The target is a toxin from Bacteroidota, possibly just one domain of it.

Target sequence: MSYKISSKARLDLISIWEFTKENWSTQQADRYYQIIVDKFIEISSHPDLGKNYDDLRTGYRGIIVKSHIIFYRISPQNSIEIIRILHQRMDYKTRLAD

Starting antibody Fv, with heavy (HC) and light (LC) chains each numbered sequentially: VH: QVQLQESGPGLVAPSQSLSITCTVSGFSLTSFDVNWVRQPPGKGLEWLGMITYDGTTYYNSALKSRLSISKDNSKSQVFLKMNSLHTDDTARYYCARDALRGINYWGQGTTVTVSS VL: DIVLTQSPASLSASVGETVTITCRASGNDDDLLAWYQQKQGKSPQLLVYYADFLRDGVPSRFSGSGSGTQYSLKINSLQPDDFGSYYCQHSDGSTFTFGGGTKLEIK

Modelled complex:
Amino acid sequence: MSYKISSKARLDLISIWEFTKENWSTQQADRYYQIIVDKFIEISSHPDLGKNYDDLRTGYRGIIVKSHIIFYRISPQNSIEIIRILHQRMDYKTRLAD
Amino acid sequence: QVQLQESGPGLVAPSQSLSITCTVSGFSLTSFDVNWVRQPPGKGLEWLGMITYDGTTYYNSALKSRLSISKDNSKSQVFLKMNSLHTDDTARYYCARDALRGINYWGQGTTVTVSS
Amino acid sequence: DIVLTQSPASLSASVGETVTITCRASGNDDDLLAWYQQKQGKSPQLLVYYADFLRDGVPSRFSGSGSGTQYSLKINSLQPDDFGSYYCQHSDGSTFTFGGGTKLEIK
Repeated sequence: MSYKISSKARLDLISIWEFTKENWSTQQADRYYQIIVDKFIEISSHPDLGKNYDDLRTGYRGIIVKSHIIFYRISPQNSIEIIRILHQRMDYKTRLAD
Repeated sequence: QVQLQESGPGLVAPSQSLSITCTVSGFSLTSFDVNWVRQPPGKGLEWLGMITYDGTTYYNSALKSRLSISKDNSKSQVFLKMNSLHTDDTARYYCARDALRGINYWGQGTTVTVSS
Repeated sequence: DIVLTQSPASLSASVGETVTITCRASGNDDDLLAWYQQKQGKSPQLLVYYADFLRDGVPSRFSGSGSGTQYSLKINSLQPDDFGSYYCQHSDGSTFTFGGGTKLEIK
């Protein structure tokens, strides 16, 4: 059980927390943050749960948590890298391209 | 602080077009999606469509051929146009802000009556 | 398109009673279900999103529950201010659907 969070995914998580705090509440921001982090742990234990997104980027997988998609890949060292956390209504195809 | 206000024609003849302006304040149209919802007298809510923060539009499939949603970000205005009106289009029309998880602010709505 | 079947269509209850309103989705919707309250002559107001996230300022006697295709809004200890219409709503990221509504009246 291990995972790493990319710099962009770390910023995504912070932005989600801030958006939730500003538009809903701090309590709900903390709750949703924990739901997302718990999903990282679930992915680390069962990396095959995510949908295949090879058509966007080779090796990418994605799993839905509420209205967001967690994009990740599986490293050769049997660990998970969290790449991005994007809202389903965002143009995630553009945002996944560097 | 967050406010939405609809302005429409009130009374419109059948076969004509409806134009409603939603003026928003307290938020930027580049940061939030705006939905259009209507409610016929004594009836339930019907979703019409939305325009996203980046300008993408989505419509109720049953009404899509008659609807057009647009916005002017710099004027803080969202526009609804509906063509080929019928008396069944008589309703209260709302614009509403979507915070990506639910519609958390609604305008007061404007009543449009379609009658000859 | 997801169809939402809301029941009952109307309900009479007394102050202090507990009521449950149900919403059934025609397919799985990943818990993207919301509940709205509309008082007579007023705009709708969001109560619950993500099936069970209670909006700040909504009394804790309101609660949402359910997942998949079955959802409920429960109102404990009805107050006079709770009478009105209630709507469930589903979003799939690009389209929205409302349930037919439940009118909650004073008995």

All structures and outcomes here are model predictions, and none has been checked by experiment.

Trial 1 is HC L100→M, and predicted affinity stays about level. This CDR-H3 leucine packs against the target's F19 and H87 and makes a backbone hydrogen bond to H87. Methionine keeps both H87 contacts, loses F19 and adds a backbone hydrogen bond to target S67. The flexible side chain seems to trade one contact for another, so leucine stays.

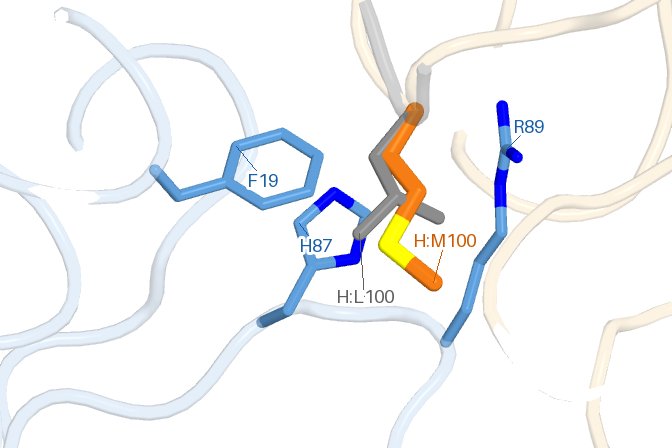
HC L100→M near target F19, H87 and R89, with the old side chain gray, the new one orange and target residues blue. Each close-up shows one of several predicted models, with close polar atoms joined by dashes; a bond that most other predictions lack is treated as absent in the text.

Trial 2 tries LC Y49→A, and predicted affinity falls sharply. Although it is a framework residue, Y49 lies against target W24 and Q28 and hydrogen-bonds to Q28. The model cannot place the variant reliably, so there are no new contacts to read, but a methyl group presumably cannot replace the ring's surface or its hydroxyl.

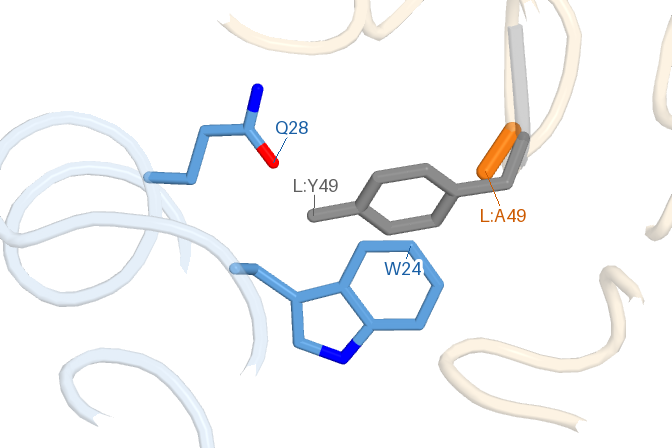
LC Y49→A, overlaid on the earlier design's pose, with target W24 and Q28.

Trial 3, LC L32→W, makes the design much less likely to bind, by the model. The CDR-L1 leucine rests against K66 and S67 in a target loop. No dependable binding arrangement emerges with tryptophan, perhaps because its rigid double ring is too bulky for that space.

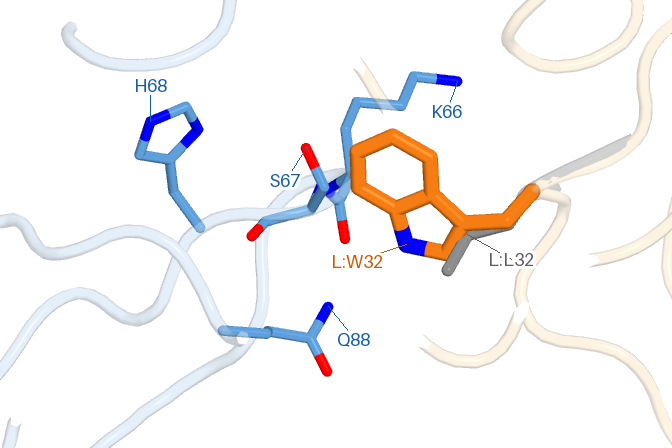
LC L32→W, overlaid on the earlier design's pose, with target K66, S67, H68 and Q88.

With LC F53→S in trial 4, predicted affinity drops steeply. This CDR-L2 phenylalanine covers Q28, R31, Y32 and I35 along one face of a target helix. The variant's placement is uncertain, but a small polar serine would probably leave much of that face uncovered.

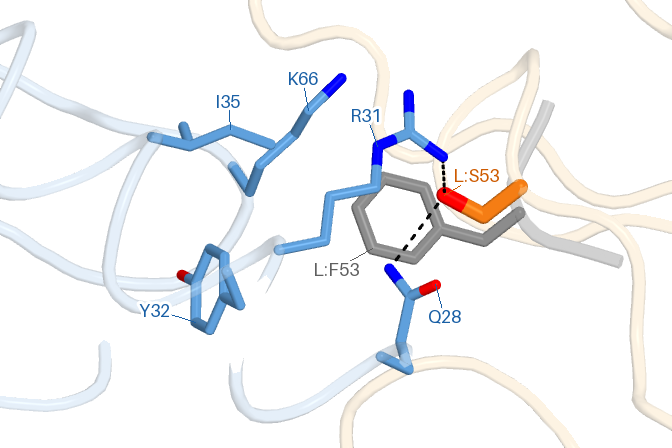
LC F53→S beside target Q28, R31, Y32, I35 and K66.

Trial 5 is LC Y49→T, which leaves the design far less likely to bind, by the model, and with no reliable fit. Threonine has a hydroxyl, but holds it much closer to the backbone than tyrosine does. Together with the alanine result, this suggests that meeting target W24 and Q28 takes the ring's size and reach.

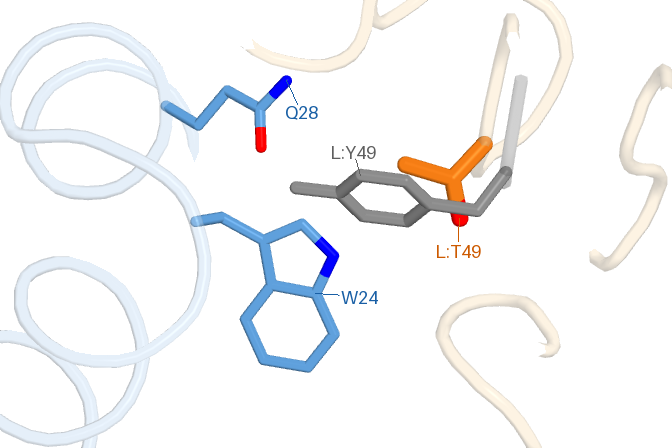
LC Y49→T next to target W24 and Q28.

In trial 6, LC L54→S leaves predicted affinity essentially unchanged. Both leucine and serine hydrogen-bond to target Q28 through their backbone, which likely explains why shrinking the side chain costs so little. The starting sequence remains the best design so far.

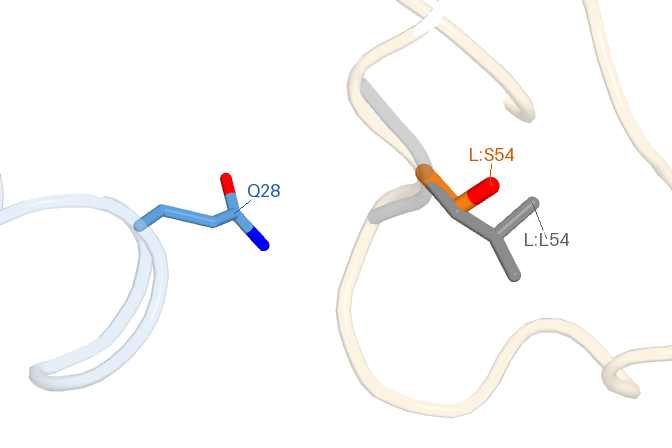
LC L54→S with target Q28.

Trial 7 makes the change LC D31→R, and predicted affinity falls a long way. The aspartate forms a salt bridge with target K66. The model finds no convincing complex for the variant, plausibly because arginine both removes that attraction and puts a positive charge near the lysine.

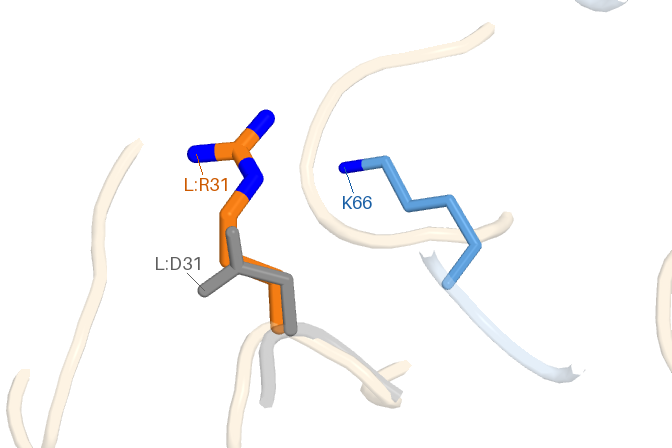
LC D31→R, overlaid on the earlier design's pose, with target K66.

Trial 8 is HC L100→W, and predicted affinity rises. Tryptophan keeps the packing and backbone hydrogen bond with target H87 and, in place of F19, reaches R89 and M90. LC F96 also comes to rest against target R89. The broad indole ring probably covers this stretch of the target better than leucine or methionine can. The change is carried forward.

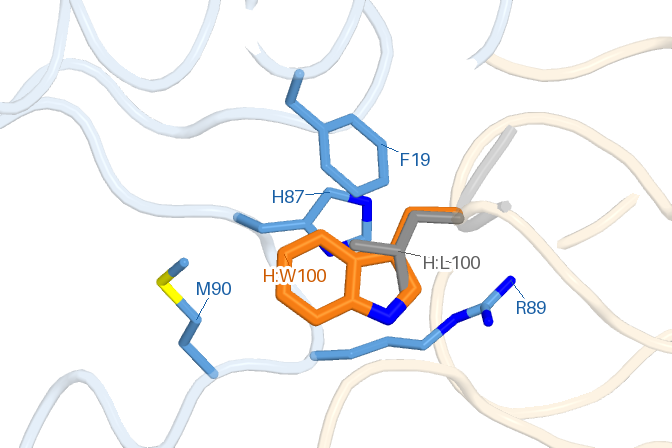
HC L100→W among target F19, H87, R89 and M90.

Trial 9 combines LC F53→W with LC G93→S, and the result is more likely to bind, by the model. In the best design so far, F53 touches target Q28, R31 and I35 but no longer Y32, and tryptophan covers them all. In CDR-L3, glycine's backbone hydrogen bond to target R89 gives way to serine packing against Q88, while LC Y50 stops packing against target S67. Wider aromatic coverage of the helix would fit the earlier loss with serine at LC 53, but neither change is tested alone, so the credit cannot be assigned. Both are kept.

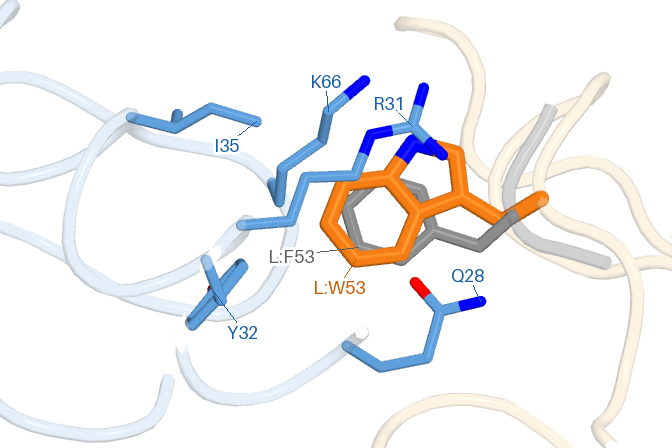
LC F53→W with target Q28, R31, Y32, I35 and K66.

For HC D98→E in trial 10, predicted affinity falls heavily. The CDR-H3 aspartate makes a salt bridge with target R89. Glutamate has the same charge and just one more methylene, yet the variant cannot be placed with any confidence. The likely lesson is that this carboxylate has to sit at a particular distance from the backbone.

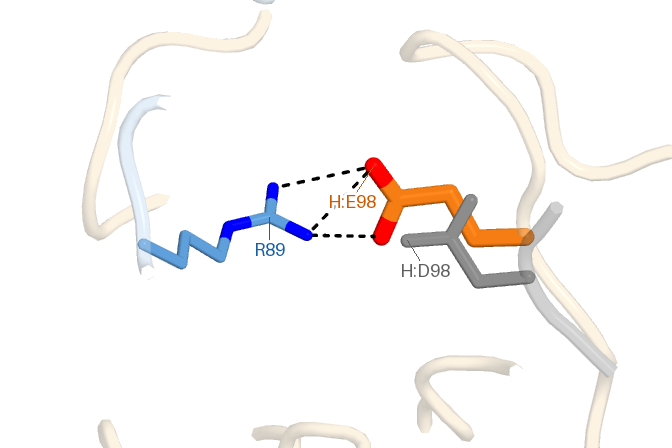
HC D98→E near target R89.

Trial 11 introduces HC T52→L, and predicted affinity goes up. The CDR-H2 threonine only grazes target R89, whereas leucine packs against it. Arginine has a hydrocarbon stem and a flat head that can both lie against nonpolar groups, so the longer side chain probably adds useful contact around an existing charge pair. This becomes the best design so far.

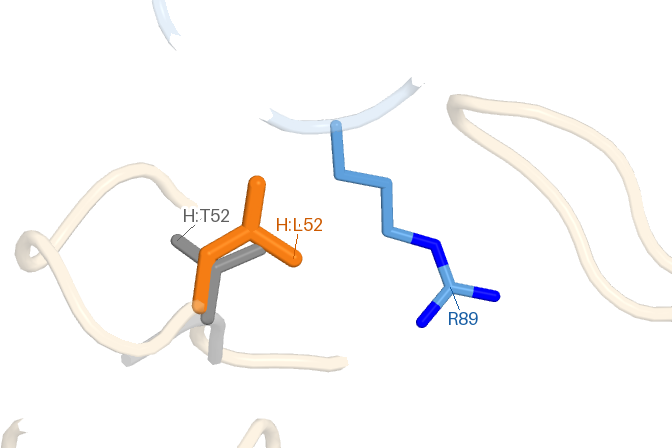
HC T52→L beside target R89.

After LC L54→F in trial 12, the design is much less likely to bind, by the model, and has no dependable placement. By now the leucine hardly reaches target Q28, and serine was tolerated here earlier, so the contacts do not explain the loss. The larger ring may disturb the antibody's own CDR-L2 loop.

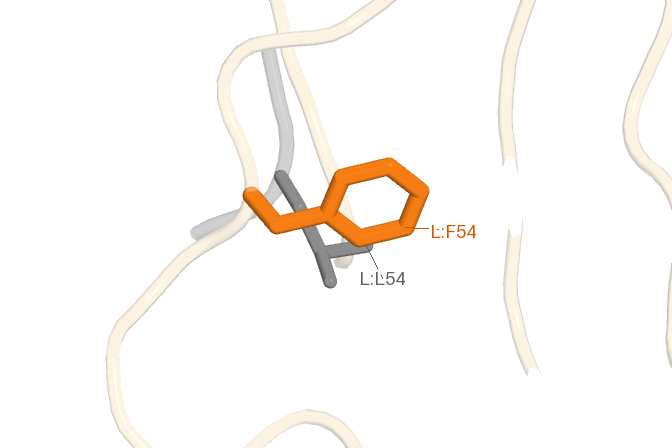
LC L54→F, with no target residue close enough to be drawn.

Trial 13 pairs HC S31→R with HC D98→E, and predicted affinity drops sharply. S31 only brushes target F19, while D98 holds its salt bridge to R89. The model offers no trustworthy complex for the pair. Since glutamate causes a large loss by itself, all we learn about the arginine is that it does not make up for it.

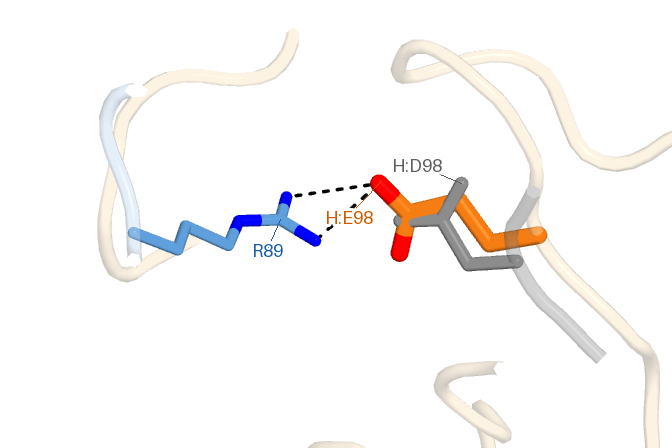
HC D98→E with target R89.

In trial 14, HC R101→V comes with LC D56→K, and the design is far less likely to bind, by the model. R101 hydrogen-bonds to target T20 and packs against T20, W24 and Y32, whereas D56 makes only glancing contact with W24 and S25. Valine lacks arginine's reach and hydrogen-bonding groups, which makes it the more obvious suspect. With no reliable fit and no test of either change alone, though, the charge reversal may also matter.

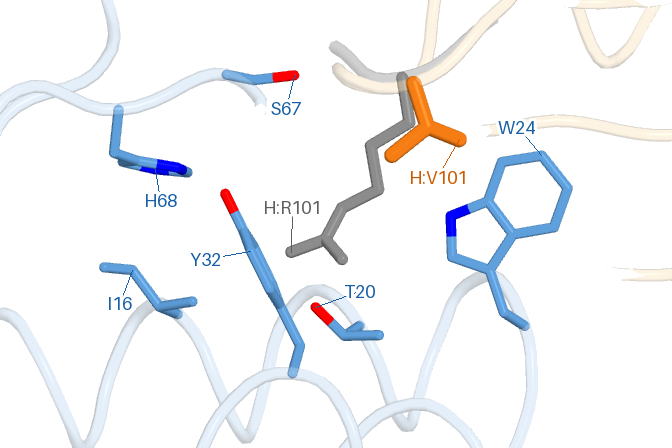
HC R101→V among target I16, T20, W24, Y32, S67 and H68.

Trial 15 is HC R101→Y, and predicted affinity falls. Tyrosine keeps the hydrogen bond to target T20 and the packing on T20, W24 and Y32, and adds S67 and H68. Its neighbors' contacts shift too: HC W100 gains target I16 and H68 but loses M90, and LC Y50 loses target Y32. The contacts give no clear reason for the drop. Arginine's flexibility, or its charge near the aromatic rings, may suit the site better.

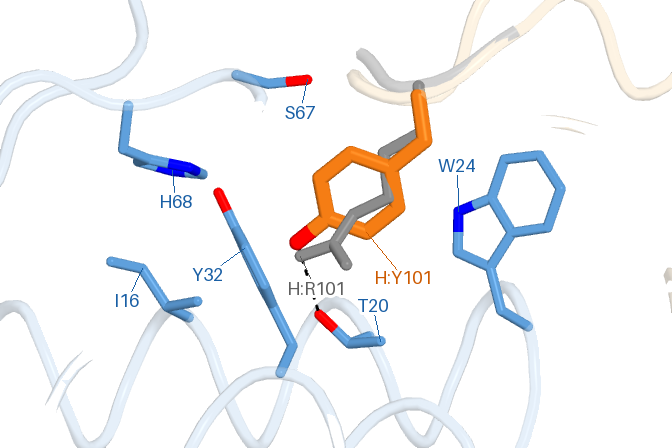
HC R101→Y among target I16, T20, W24, Y32, S67 and H68.

Trial 16 makes the changes HC L52→I and LC S93→K, and predicted affinity holds roughly steady. Isoleucine packs against target R89, as leucine does. Lysine keeps the contact with Q88 and adds packing and a backbone hydrogen bond to R89, and LC D92 gains a backbone hydrogen bond to R89 as well. Extra contacts are not automatically a benefit, and here they may be offset by placing a positive charge beside an arginine. Neither change is kept.

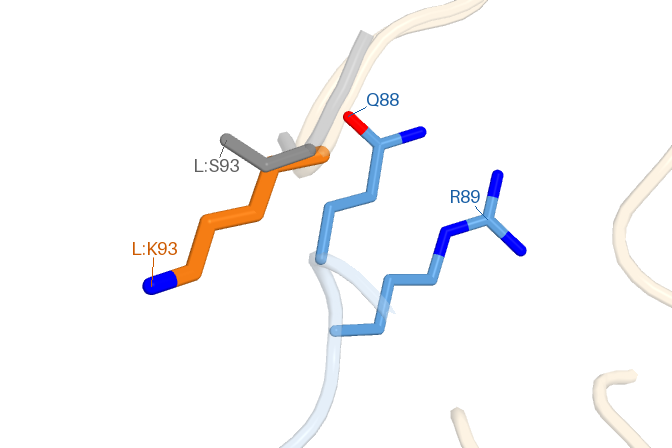
LC S93→K near target Q88 and R89.

With LC L32→D and LC S91→G in trial 17, the design is less likely to bind, by the model. L32 packs against target K66 and S91 lightly touches R89, but neither replacement keeps a consistent contact. An aspartate near a lysine might look attractive, yet no stable salt bridge appears. Lost leucine packing or a looser CDR-L3 could each contribute, and this trial cannot separate them.

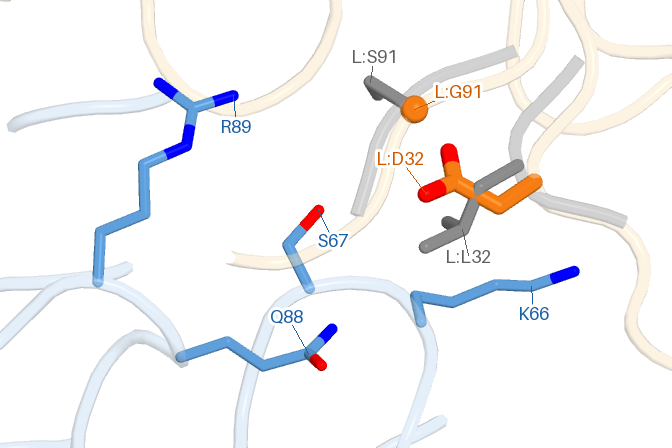
LC L32→D and LC S91→G with target K66, S67, Q88 and R89.

Trial 18 is HC L52→P, and predicted affinity declines. Leucine's packing against target R89 disappears, and proline makes no lasting contact in its place. As with threonine, the side chain is probably too short, and proline may also strain the loop's backbone. Leucine stays.

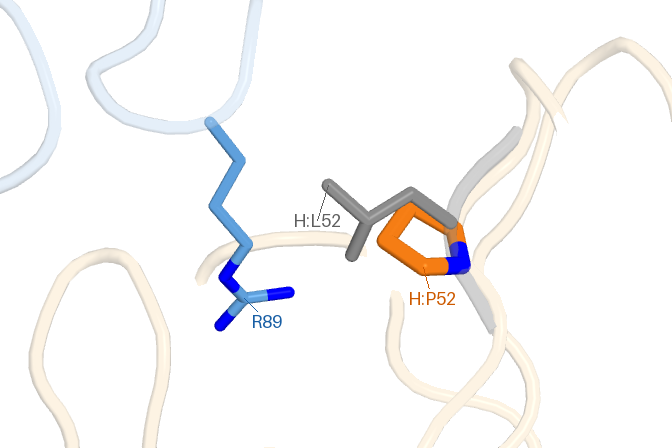
HC L52→P near target R89.

The best design overall comes from trial 11 and carries HC T52→L, HC L100→W, LC F53→W and LC G93→S. Its predicted affinity is far above that of the start, although the model is only moderately confident in the interface.

Final sequence: VH: QVQLQESGPGLVAPSQSLSITCTVSGFSLTSFDVNWVRQPPGKGLEWLGMILYDGTTYYNSALKSRLSISKDNSKSQVFLKMNSLHTDDTARYYCARDAWRGINYWGQGTTVTVSS VL: DIVLTQSPASLSASVGETVTITCRASGNDDDLLAWYQQKQGKSPQLLVYYADWLRDGVPSRFSGSGSGTQYSLKINSLQPDDFGSYYCQHSDSSTFTFGGGTKLEIK

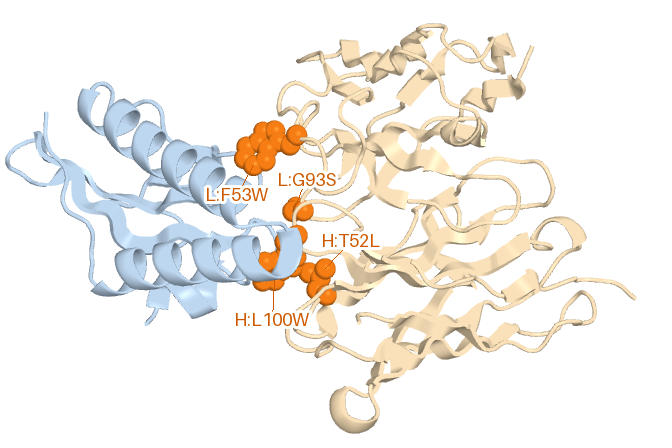
The whole final complex, with the target pale blue, the binder pale orange and side chains that differ from the start as orange spheres.

For this target, the predictions favor a binder that meets R89 with both charge and nonpolar packing. HC D33 and D98 supply the salt bridges, while HC M50, HC L52 and LC F96 lie against the arginine. HC 98 wants aspartate specifically, and HC 52 suits leucine, or probably isoleucine. Nearby, tryptophan is the best of the residues tried at HC 100, where it covers target F19, H87 and M90 in the final model.

On the target's helices, the predictions favor large side chains: tyrosine at LC 49 against W24, an aromatic ring at LC 53 across Q28, R31, Y32 and I35, and arginine at HC 101 against T20, W24 and Y32. Near target K66, they favor keeping leucine at LC 32 and aspartate at LC 31, although the latter's salt bridge does not appear in the final model. They argue against shrinking LC 49 or 53, adding bulky rings at LC 32 or 54, reversing the charge at LC 31, lengthening HC D98, or putting proline at HC 52.